# Mutating a minibinder against a DUF4288 protein

The starting design was an 85-residue minibinder modelled against a DUF4288 domain-containing protein from Flavobacteriia. Every structure and effect described here came from computer prediction, not measurement.

Target sequence: MSANEKISNKKGNWYIAEIIEKREPFNNNKENDLRRVVTWGNFHLIKAESPKLAYEKAVKIGKDGEINFTNSDNVEMEYTFVGIADLIPIYEDNIEDGSELMWTNYGSISNRKSEKFVRTEEDILQNIKLKKD

Starting binder: MDEERSSEYLLQAGSDRYRAEVVTIVFEDGSAQVALRLYPLPGSGSSSSSREPRDFEFRFPAQGRTREEYDEAAMVHAAYLLRQE

The two are predicted to dock like this:
């Protein structure tokens, strides 16, 4: 039972994994490598004693989430695991307010392109619903 | 204005089969809350113990998903959680 405060990461055993999944009809033409599939990247917090174990745990999470289901149109659909897009060790000794959890290096790009990554406060906040329940 | 909808699915996760009852509220901002109950079905390969329904509740941010896709995301998460047991 963890407190709702700080999480120690002094052992360096916390990671963030980006797990890729895809959604398509079960009977889709799998021979068509250019077929369109709905694709999601899901980010998972993982505790593991090594990067290799963290990777294995991320793969298991992805595989364990594979399902088949029949939708409202009586079409069999599937979600399948594609792979791991990234595994980032959390470097901060403590996970607390203001901790850096992950980073992305966008490389050397134009100033104009750099400035296009941002949104206004208004745009960002209008779609955030606070958890009150 | 929030829209609450209920749906039912035939779900397979590995060798286990379920009837999934899903109640989803999609909020005005596009986020969703999903309540999911899974009823084990006969003929599941590994269901030799309890036949009790399993309950899950998830909250999703606005992700551009349809209501049906939020239902589906909940089933994916439930399958993963069941396999962690």
């Amino acid at each position: 039972m963890s407190a709702n405060e700080k999480i120690s990461n002094k052992k360096g055993n916390w990671y963030i994994a980006e797990i890729i999944e895809k959604r398509e009809p079960f009977n889709n033409n799998k021979e068509n490598d250019l077929r369109r599939v709905v694709t999601w990247g899901n980010f998972h917090l993982i505790k593991a004693e090594s990067p290799k174990l963290a990777y294995e745990k991320a793969v298991k999470i992805g595989k364990d989430g594979e399902i088949n289901f029949t939708n409202s149109d009586n079409v069999e659909m599937e979600y399948t695991f594609v792979g791991i897009a990234d595994l980032i060790p959390i470097y901060e000794d403590n996970i607390e307010d203001g901790s850096e959890l992950m980073w992305t290096n966008y490389g050397s790009i134009s100033n104009r392109k750099s400035e296009k990554f941002v949104r206004t406060e208004e745009d960002i906040l209008q779609n955030i619903k606070l958890k009150k329940d | 204005m929030d829209e609450e909808r209920s749906s039912e699915y035939l779900l397979q996760a590995g060798s286990d089969r379920y009837r999934a009852e899903v109640v989803t509220i999609v909020f005005e901002d596009g986020s969703a809350q999903v309540a999911l109950r899974l009823y084990p079905l006969p003929g599941s390969g590994s269901s030799s113990s309890s036949r009790e329904p399993r309950d899950f509740e998830f909250r999703f941010p606005a992700q551009g998903r349809t209501r049906e896709e939020y239902d589906e995301a909940a089933m994916v998460h439930a399958a993963y959680l069941l396999r962690q047991e």

The binder's first strand paired with a target strand, with Leu10 and Gln12 making backbone hydrogen bonds to target Thr70 and Asn68. Along the binder's helix, Glu72 formed a salt bridge with target Arg23, Val76 sat against target Gly65, Ile67 and Tyr79, and Tyr80 and Arg83 met target Asp64. In a binder loop, Gln63 and Arg65 leaned on target Trp40.

Each mutant was built from and compared with the parent sequence, meaning the best design up to that point. Residues belong to the binder unless marked as the target's.

1. Ala13Ile enlarged a first-strand residue that grazed target Glu66 and Ile67. Predicted affinity increased, and this became the parent sequence. Ile13 only brushed target Ile67, but Arg83 gained a hydrogen bond to the backbone of target Glu66. Isoleucine's branched side chain suits strands, so it may have steadied this edge of the binder.

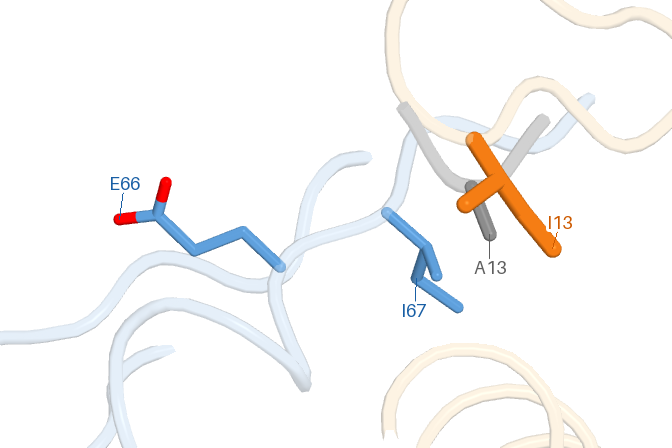
Ala13Ile beside target Glu66 and Ile67, with the old side chain in gray, the new one in orange and target residues in blue. Each close-up shows one of several predicted models, with close polar atoms joined by dashes; the discussion ignores those that don't recur across predictions.

2. Arg65Phe/Glu68Gln/Tyr80Ala/Gln84Glu altered a loop and the helix. Arg65 had rested on target Trp40, Glu68 had skimmed target Ser72, Tyr80 had lain against target Ile61 and Asp64, and Gln84 had hydrogen-bonded to that aspartate. Predicted affinity decreased sharply, and the binder could not be placed reliably. Losing the tyrosine ring and putting an acid near target Asp64 were plausible causes, though this mutant could not separate them from the other changes.

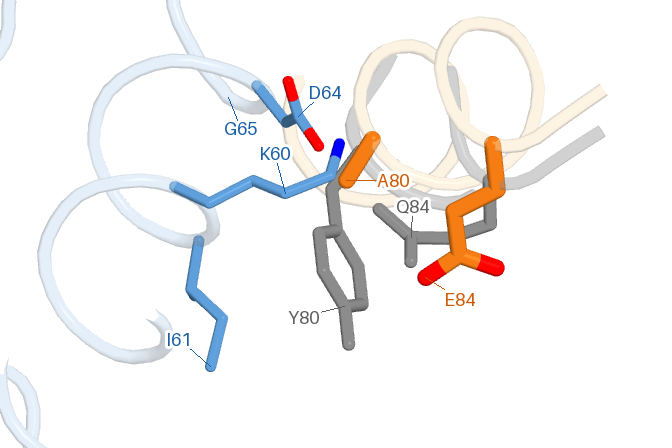
Tyr80Ala and Gln84Glu with target Lys60, Ile61, Asp64 and Gly65.

3. Ser48Val changed a loop residue that had no lasting contact with the target. Predicted affinity stayed about the same, and the parent sequence was kept. Valine made no regular contact either, so its hydrophobic surface probably had nothing on the target to cover.

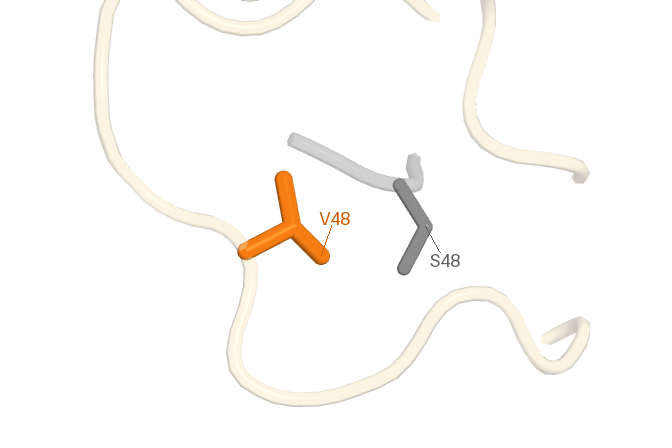
Ser48Val, with the old binder overlaid on the new pose and no target residue near enough to draw.

4. Arg65Gly removed the loop side chain that lay on target Trp40. This was expected to hurt and was dropped. Glycine hardly reached the tryptophan, although Glu69 now leaned on it. Arginine's long chain and flat, charged tip suit an aromatic face, and the glutamate apparently could not make up for them.

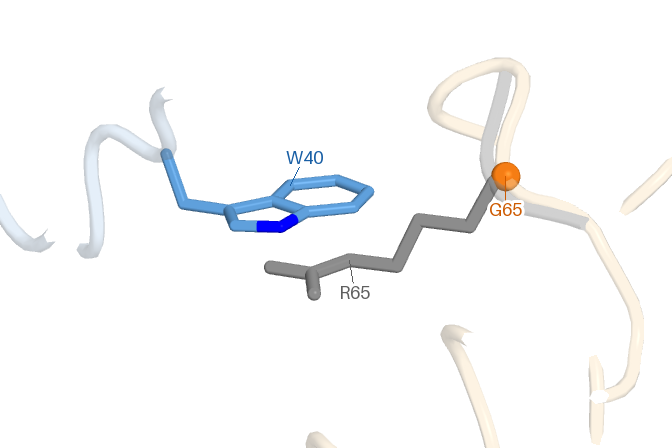
Arg65Gly near target Trp40, with the old binder overlaid on the new pose.

5. Gln84Asn shortened an amide at the helix's end that hydrogen-bonded to target Asp64. The predicted effect was negligible, leaving the parent sequence in place. Asparagine made the same bond, suggesting that either length could reach.

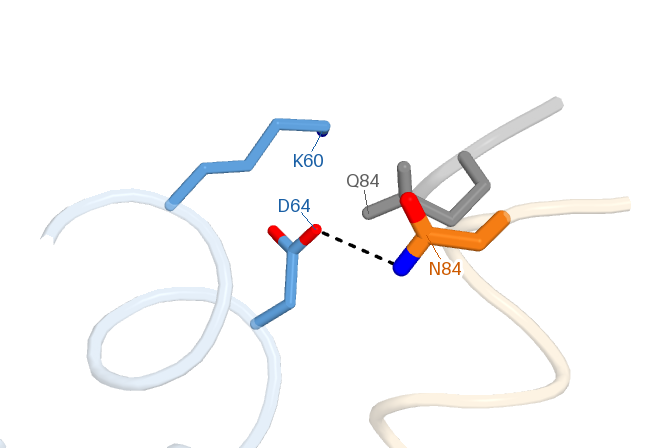
Gln84Asn with target Lys60 and Asp64.

6. Asp71Glu/Met75Leu/His77Ser/Gln84Asn fell entirely within the helix. Asp71 and His77 had no consistent target partners, Met75 lay against target Phe69, and Gln84 bonded to target Asp64. The combination was expected to help and became the parent sequence. Leu75 lightly touched target Ile67 and Phe69, Asn84 kept the bond, and Glu69 settled onto target Trp40. The helix may have seated better, but no single mutation could be credited, and Gln84Asn alone had been neutral.

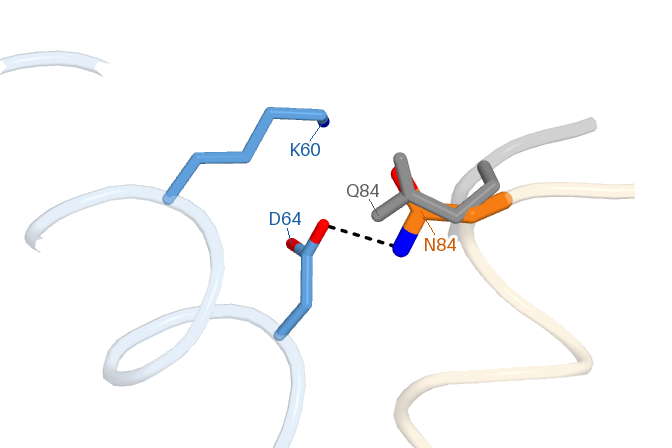
The Gln84Asn part of this mutant, with target Lys60 and Asp64.

7. Arg83Asp reversed the charge of a helix residue that lay on target Asp64 and hydrogen-bonded to the backbone of target Asp64 and Glu66. A large decrease in predicted affinity ruled it out. Asp83 still touched target Asp64, but the hydrogen bonds were gone and the negative charges sat close together. Both changes probably counted against it in this acidic patch.

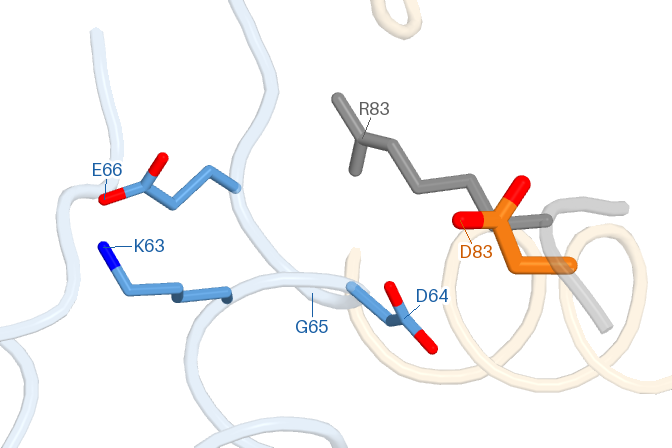
Arg83Asp with target Lys63, Asp64, Gly65 and Glu66.

8. Glu8Ser trimmed a first-strand residue that just reached target Thr70. It was expected neither to help nor to hurt, and was not kept. Serine grazed target Thr70 and Ser72, contacts that were probably too marginal to matter.

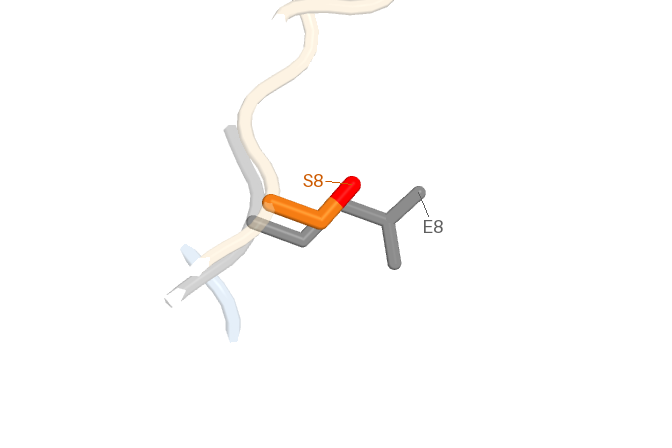
Glu8Ser, with no target residue close enough to be drawn.

9. Gln12Met changed a strand residue whose backbone hydrogen-bonded to that of target Asn68. Predicted affinity held level, so the parent sequence stayed. Methionine preserved the bond and also lay against the asparagine. The backbone pairing, available to either residue, seemed to be this position's main contribution.

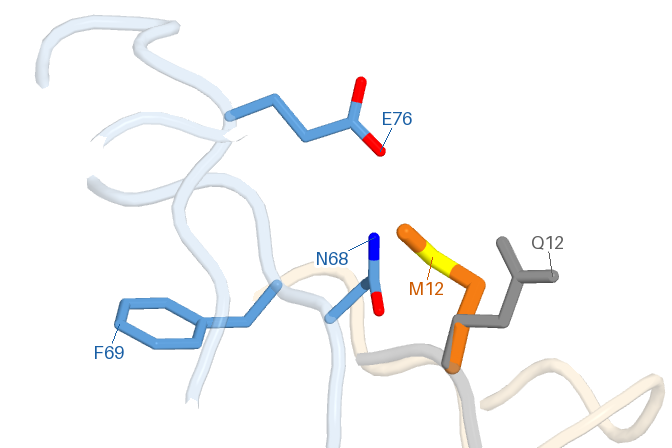
Gln12Met with target Asn68, Phe69 and Glu76.

10. Glu72Gln/Leu75Met/Ala79Asn/Arg83Asn ran along the helix's contact face. Glu72 had a salt bridge to target Arg23 and a hydrogen bond to target Tyr79, Leu75 and Ala79 made light contacts around target Ile67, and Arg83 bonded to the target backbone. The set was expected to hurt badly, and no dependable pose emerged. Neutralizing Glu72 and Arg83 probably removed useful charge pairing, while Asn79 may have crowded the interface. Their separate effects remained unknown.

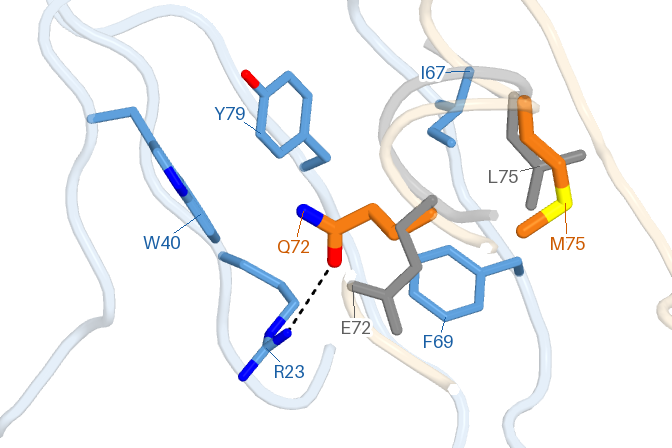
Glu72Gln and Leu75Met with target Arg23, Trp40, Ile67, Phe69 and Tyr79.

11. Val76Leu lengthened the helix side chain nestled against target Gly65, Ile67 and Tyr79. Predicted affinity decreased steeply, and valine was retained. Leucine lost touch with target Gly65, Arg65 and Glu69 came off target Trp40, and Tyr80 lost its backbone hydrogen bond to target Asp64. Such scattered losses suggested that one extra carbon in a tight space had shifted the whole helix.

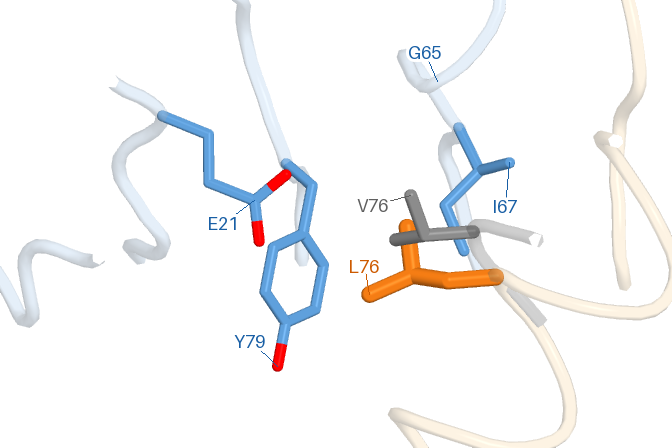
Val76Leu with target Glu21, Gly65, Ile67 and Tyr79.

12. Glu69Gln took the charge off a helix residue resting on target Trp40. There was little change in predicted affinity, and it was not adopted. Glutamine rested on the same ring, so that contact probably did not depend on a negative charge.

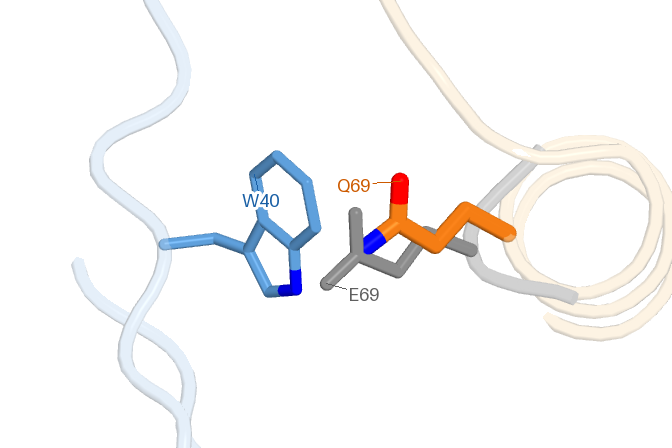
Glu69Gln beside target Trp40.

13. Ser6Arg/Gly45Ser/Ala62Gly/Asn84Gln was spread across the binder. Ser6 and Gly45 had no stable target contacts, Ala62 touched target Asn127, and Asn84 bonded to target Asp64. Predicted affinity was essentially unchanged, and the parent sequence stood. Arg6, Ser45 and Gly62 had no lasting contacts, Gln84 kept the bond, and Leu75 sat more firmly on target Phe69. The changes were perhaps each unimportant, or small effects cancelled.

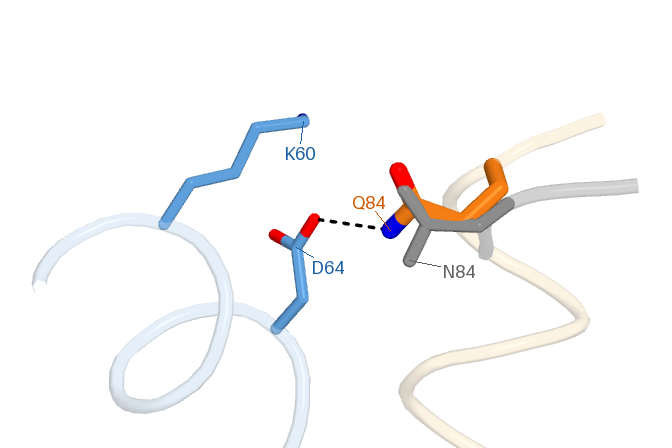
Asn84Gln with target Lys60 and Asp64.

14. Val76Tyr put an aromatic ring where valine met target Gly65, Ile67 and Tyr79. It was expected to hurt greatly and was discarded. No trustworthy pose was found, consistent with a site too small for tyrosine, as it had seemed to be for leucine.

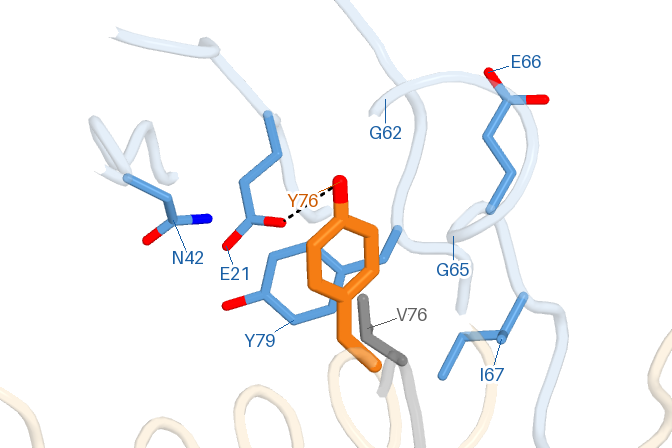
Val76Tyr with target Glu21, Asn42, Gly62, Gly65, Glu66, Ile67 and Tyr79.

15. Tyr9Leu replaced a first-strand ring lying against target Phe69 and Asn71. Predicted affinity barely moved, and tyrosine stayed. Leucine only skimmed target Phe69 and Thr70, while Ala79 closed onto target Gly65. Either the ring contributed little or the new helix contact offset its loss.

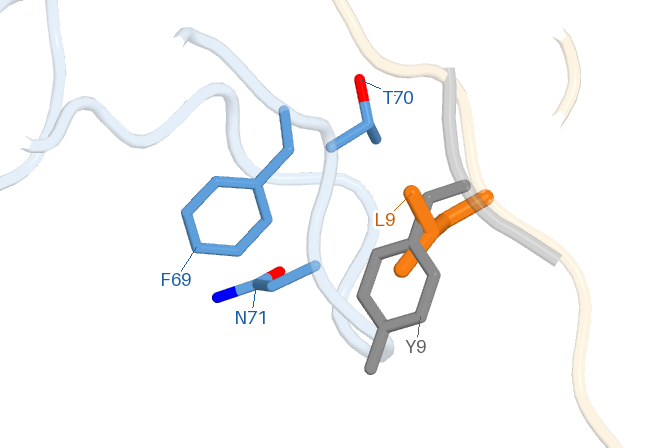
Tyr9Leu with target Phe69, Thr70 and Asn71.

16. Tyr70Leu replaced a helix ring with no persistent target contact. Predicted affinity increased, making this the parent sequence. Leu70 met target Leu130, in the loop near the target's C-terminus, and Ala79 settled against target Gly65. Burying hydrophobic surface between the leucines was the likeliest reason for the gain.

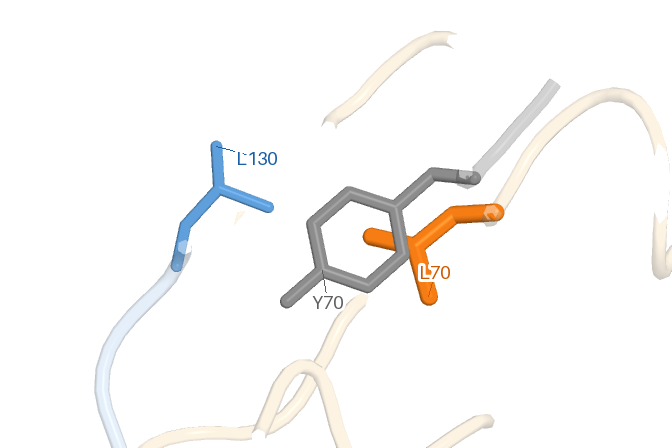
Tyr70Leu beside target Leu130.

17. Gly30Asp added an acidic side chain in the third strand, where glycine had brushed target Ile128. The mutation was expected to hurt and was left behind. Asp30 reached target Lys129, but Val26 parted from target Leu130 and Ala79 from target Gly65. Any attraction to the lysine apparently failed to repay the disturbed packing.

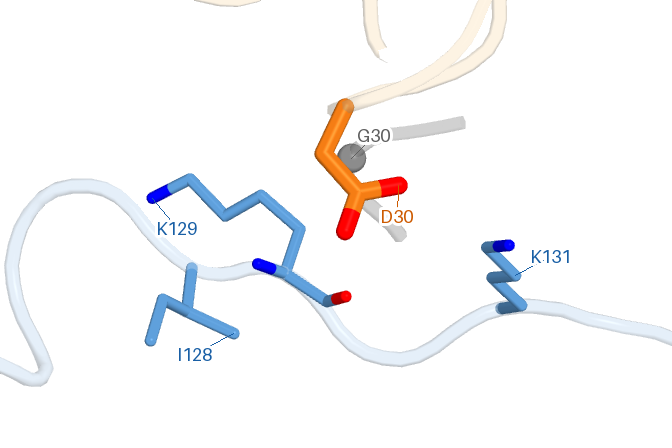
Gly30Asp with target Ile128, Lys129 and Lys131.

18. Arg65Phe, on its own this time, changed the loop residue that lay on target Trp40 and by now shared a backbone hydrogen bond with target Lys131. Predicted affinity decreased, so arginine remained. Phenylalanine still covered the tryptophan, but the backbone bond vanished, as did the contacts of Val26 with target Leu130 and Ala79 with target Gly65. Together with the glycine result, this suggested that arginine offered more than bulk, perhaps a cation–π interaction or a better loop shape.

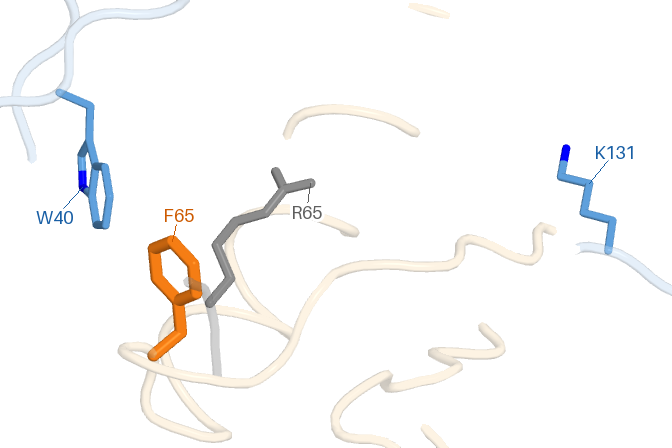
Arg65Phe with target Trp40 and Lys131.

19. Val76Tyr was made again, now alongside Leu70, replacing the valine that sat on target Gly65, Ile67 and Tyr79. Predicted affinity decreased heavily, and the mutant was rejected. Tyrosine lay against target Glu21 and Gly65 and gave up target Ile67 and Tyr79. The ring seemed too large to occupy valine's hydrophobic niche.

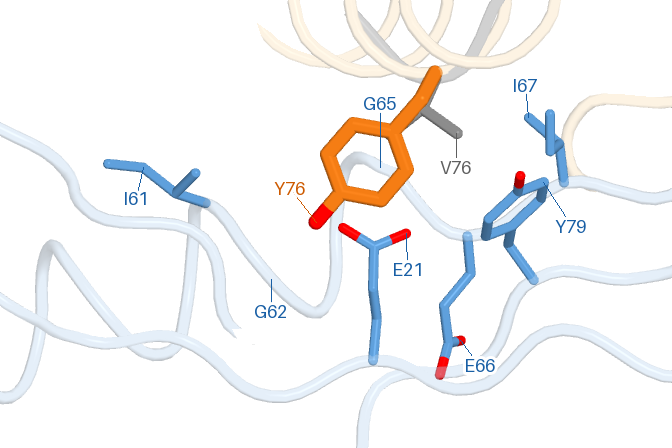
Val76Tyr with target Glu21, Ile61, Gly62, Gly65, Glu66, Ile67 and Tyr79.

The best design was mutant 16, carrying Ala13Ile/Tyr70Leu/Asp71Glu/Met75Leu/His77Ser/Gln84Asn. Its predicted affinity was far above that of the starting design, and its interface was modelled with confidence.

Final binder: MDEERSSEYLLQIGSDRYRAEVVTIVFEDGSAQVALRLYPLPGSGSSSSSREPRDFEFRFPAQGRTREELEEAALVSAAYLLRNE

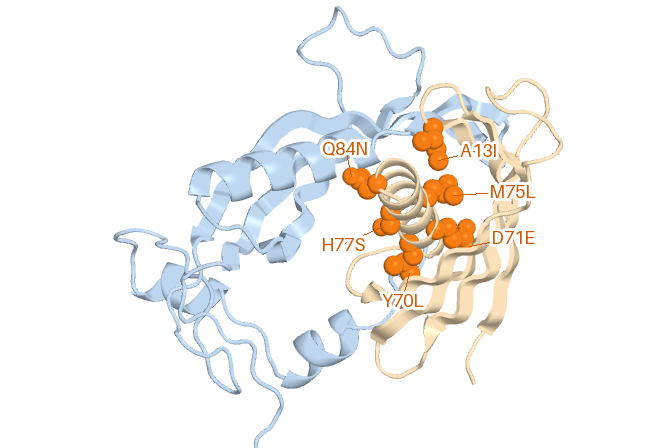
The final complex, with the target in pale blue, the binder in pale orange and side chains that differ from the start as orange spheres.

The predictions favored a binder that paired its first strand with the target's and held a helix snugly alongside. The strand used backbone hydrogen bonds at positions 10 and 12, accepted the substitutions tried at 8, 9 and 12, and did better with isoleucine than alanine at 13. On the helix, the clearest preferences were for a compact valine at 76, against target Gly65, Ile67 and Tyr79, and for arginine at 83, beside acidic target Asp64 and Glu66. Arginine at 65 suited target Trp40, leucine at 70 suited target Leu130, and either amide served at 84. Glu72, paired with target Arg23, and Tyr80, against target Ile61, also looked worth keeping, though they were changed only in combinations.

The changes to avoid, according to the predictions, were larger side chains at 76, an acid at 83, glycine or phenylalanine at 65, and aspartate in place of Gly30.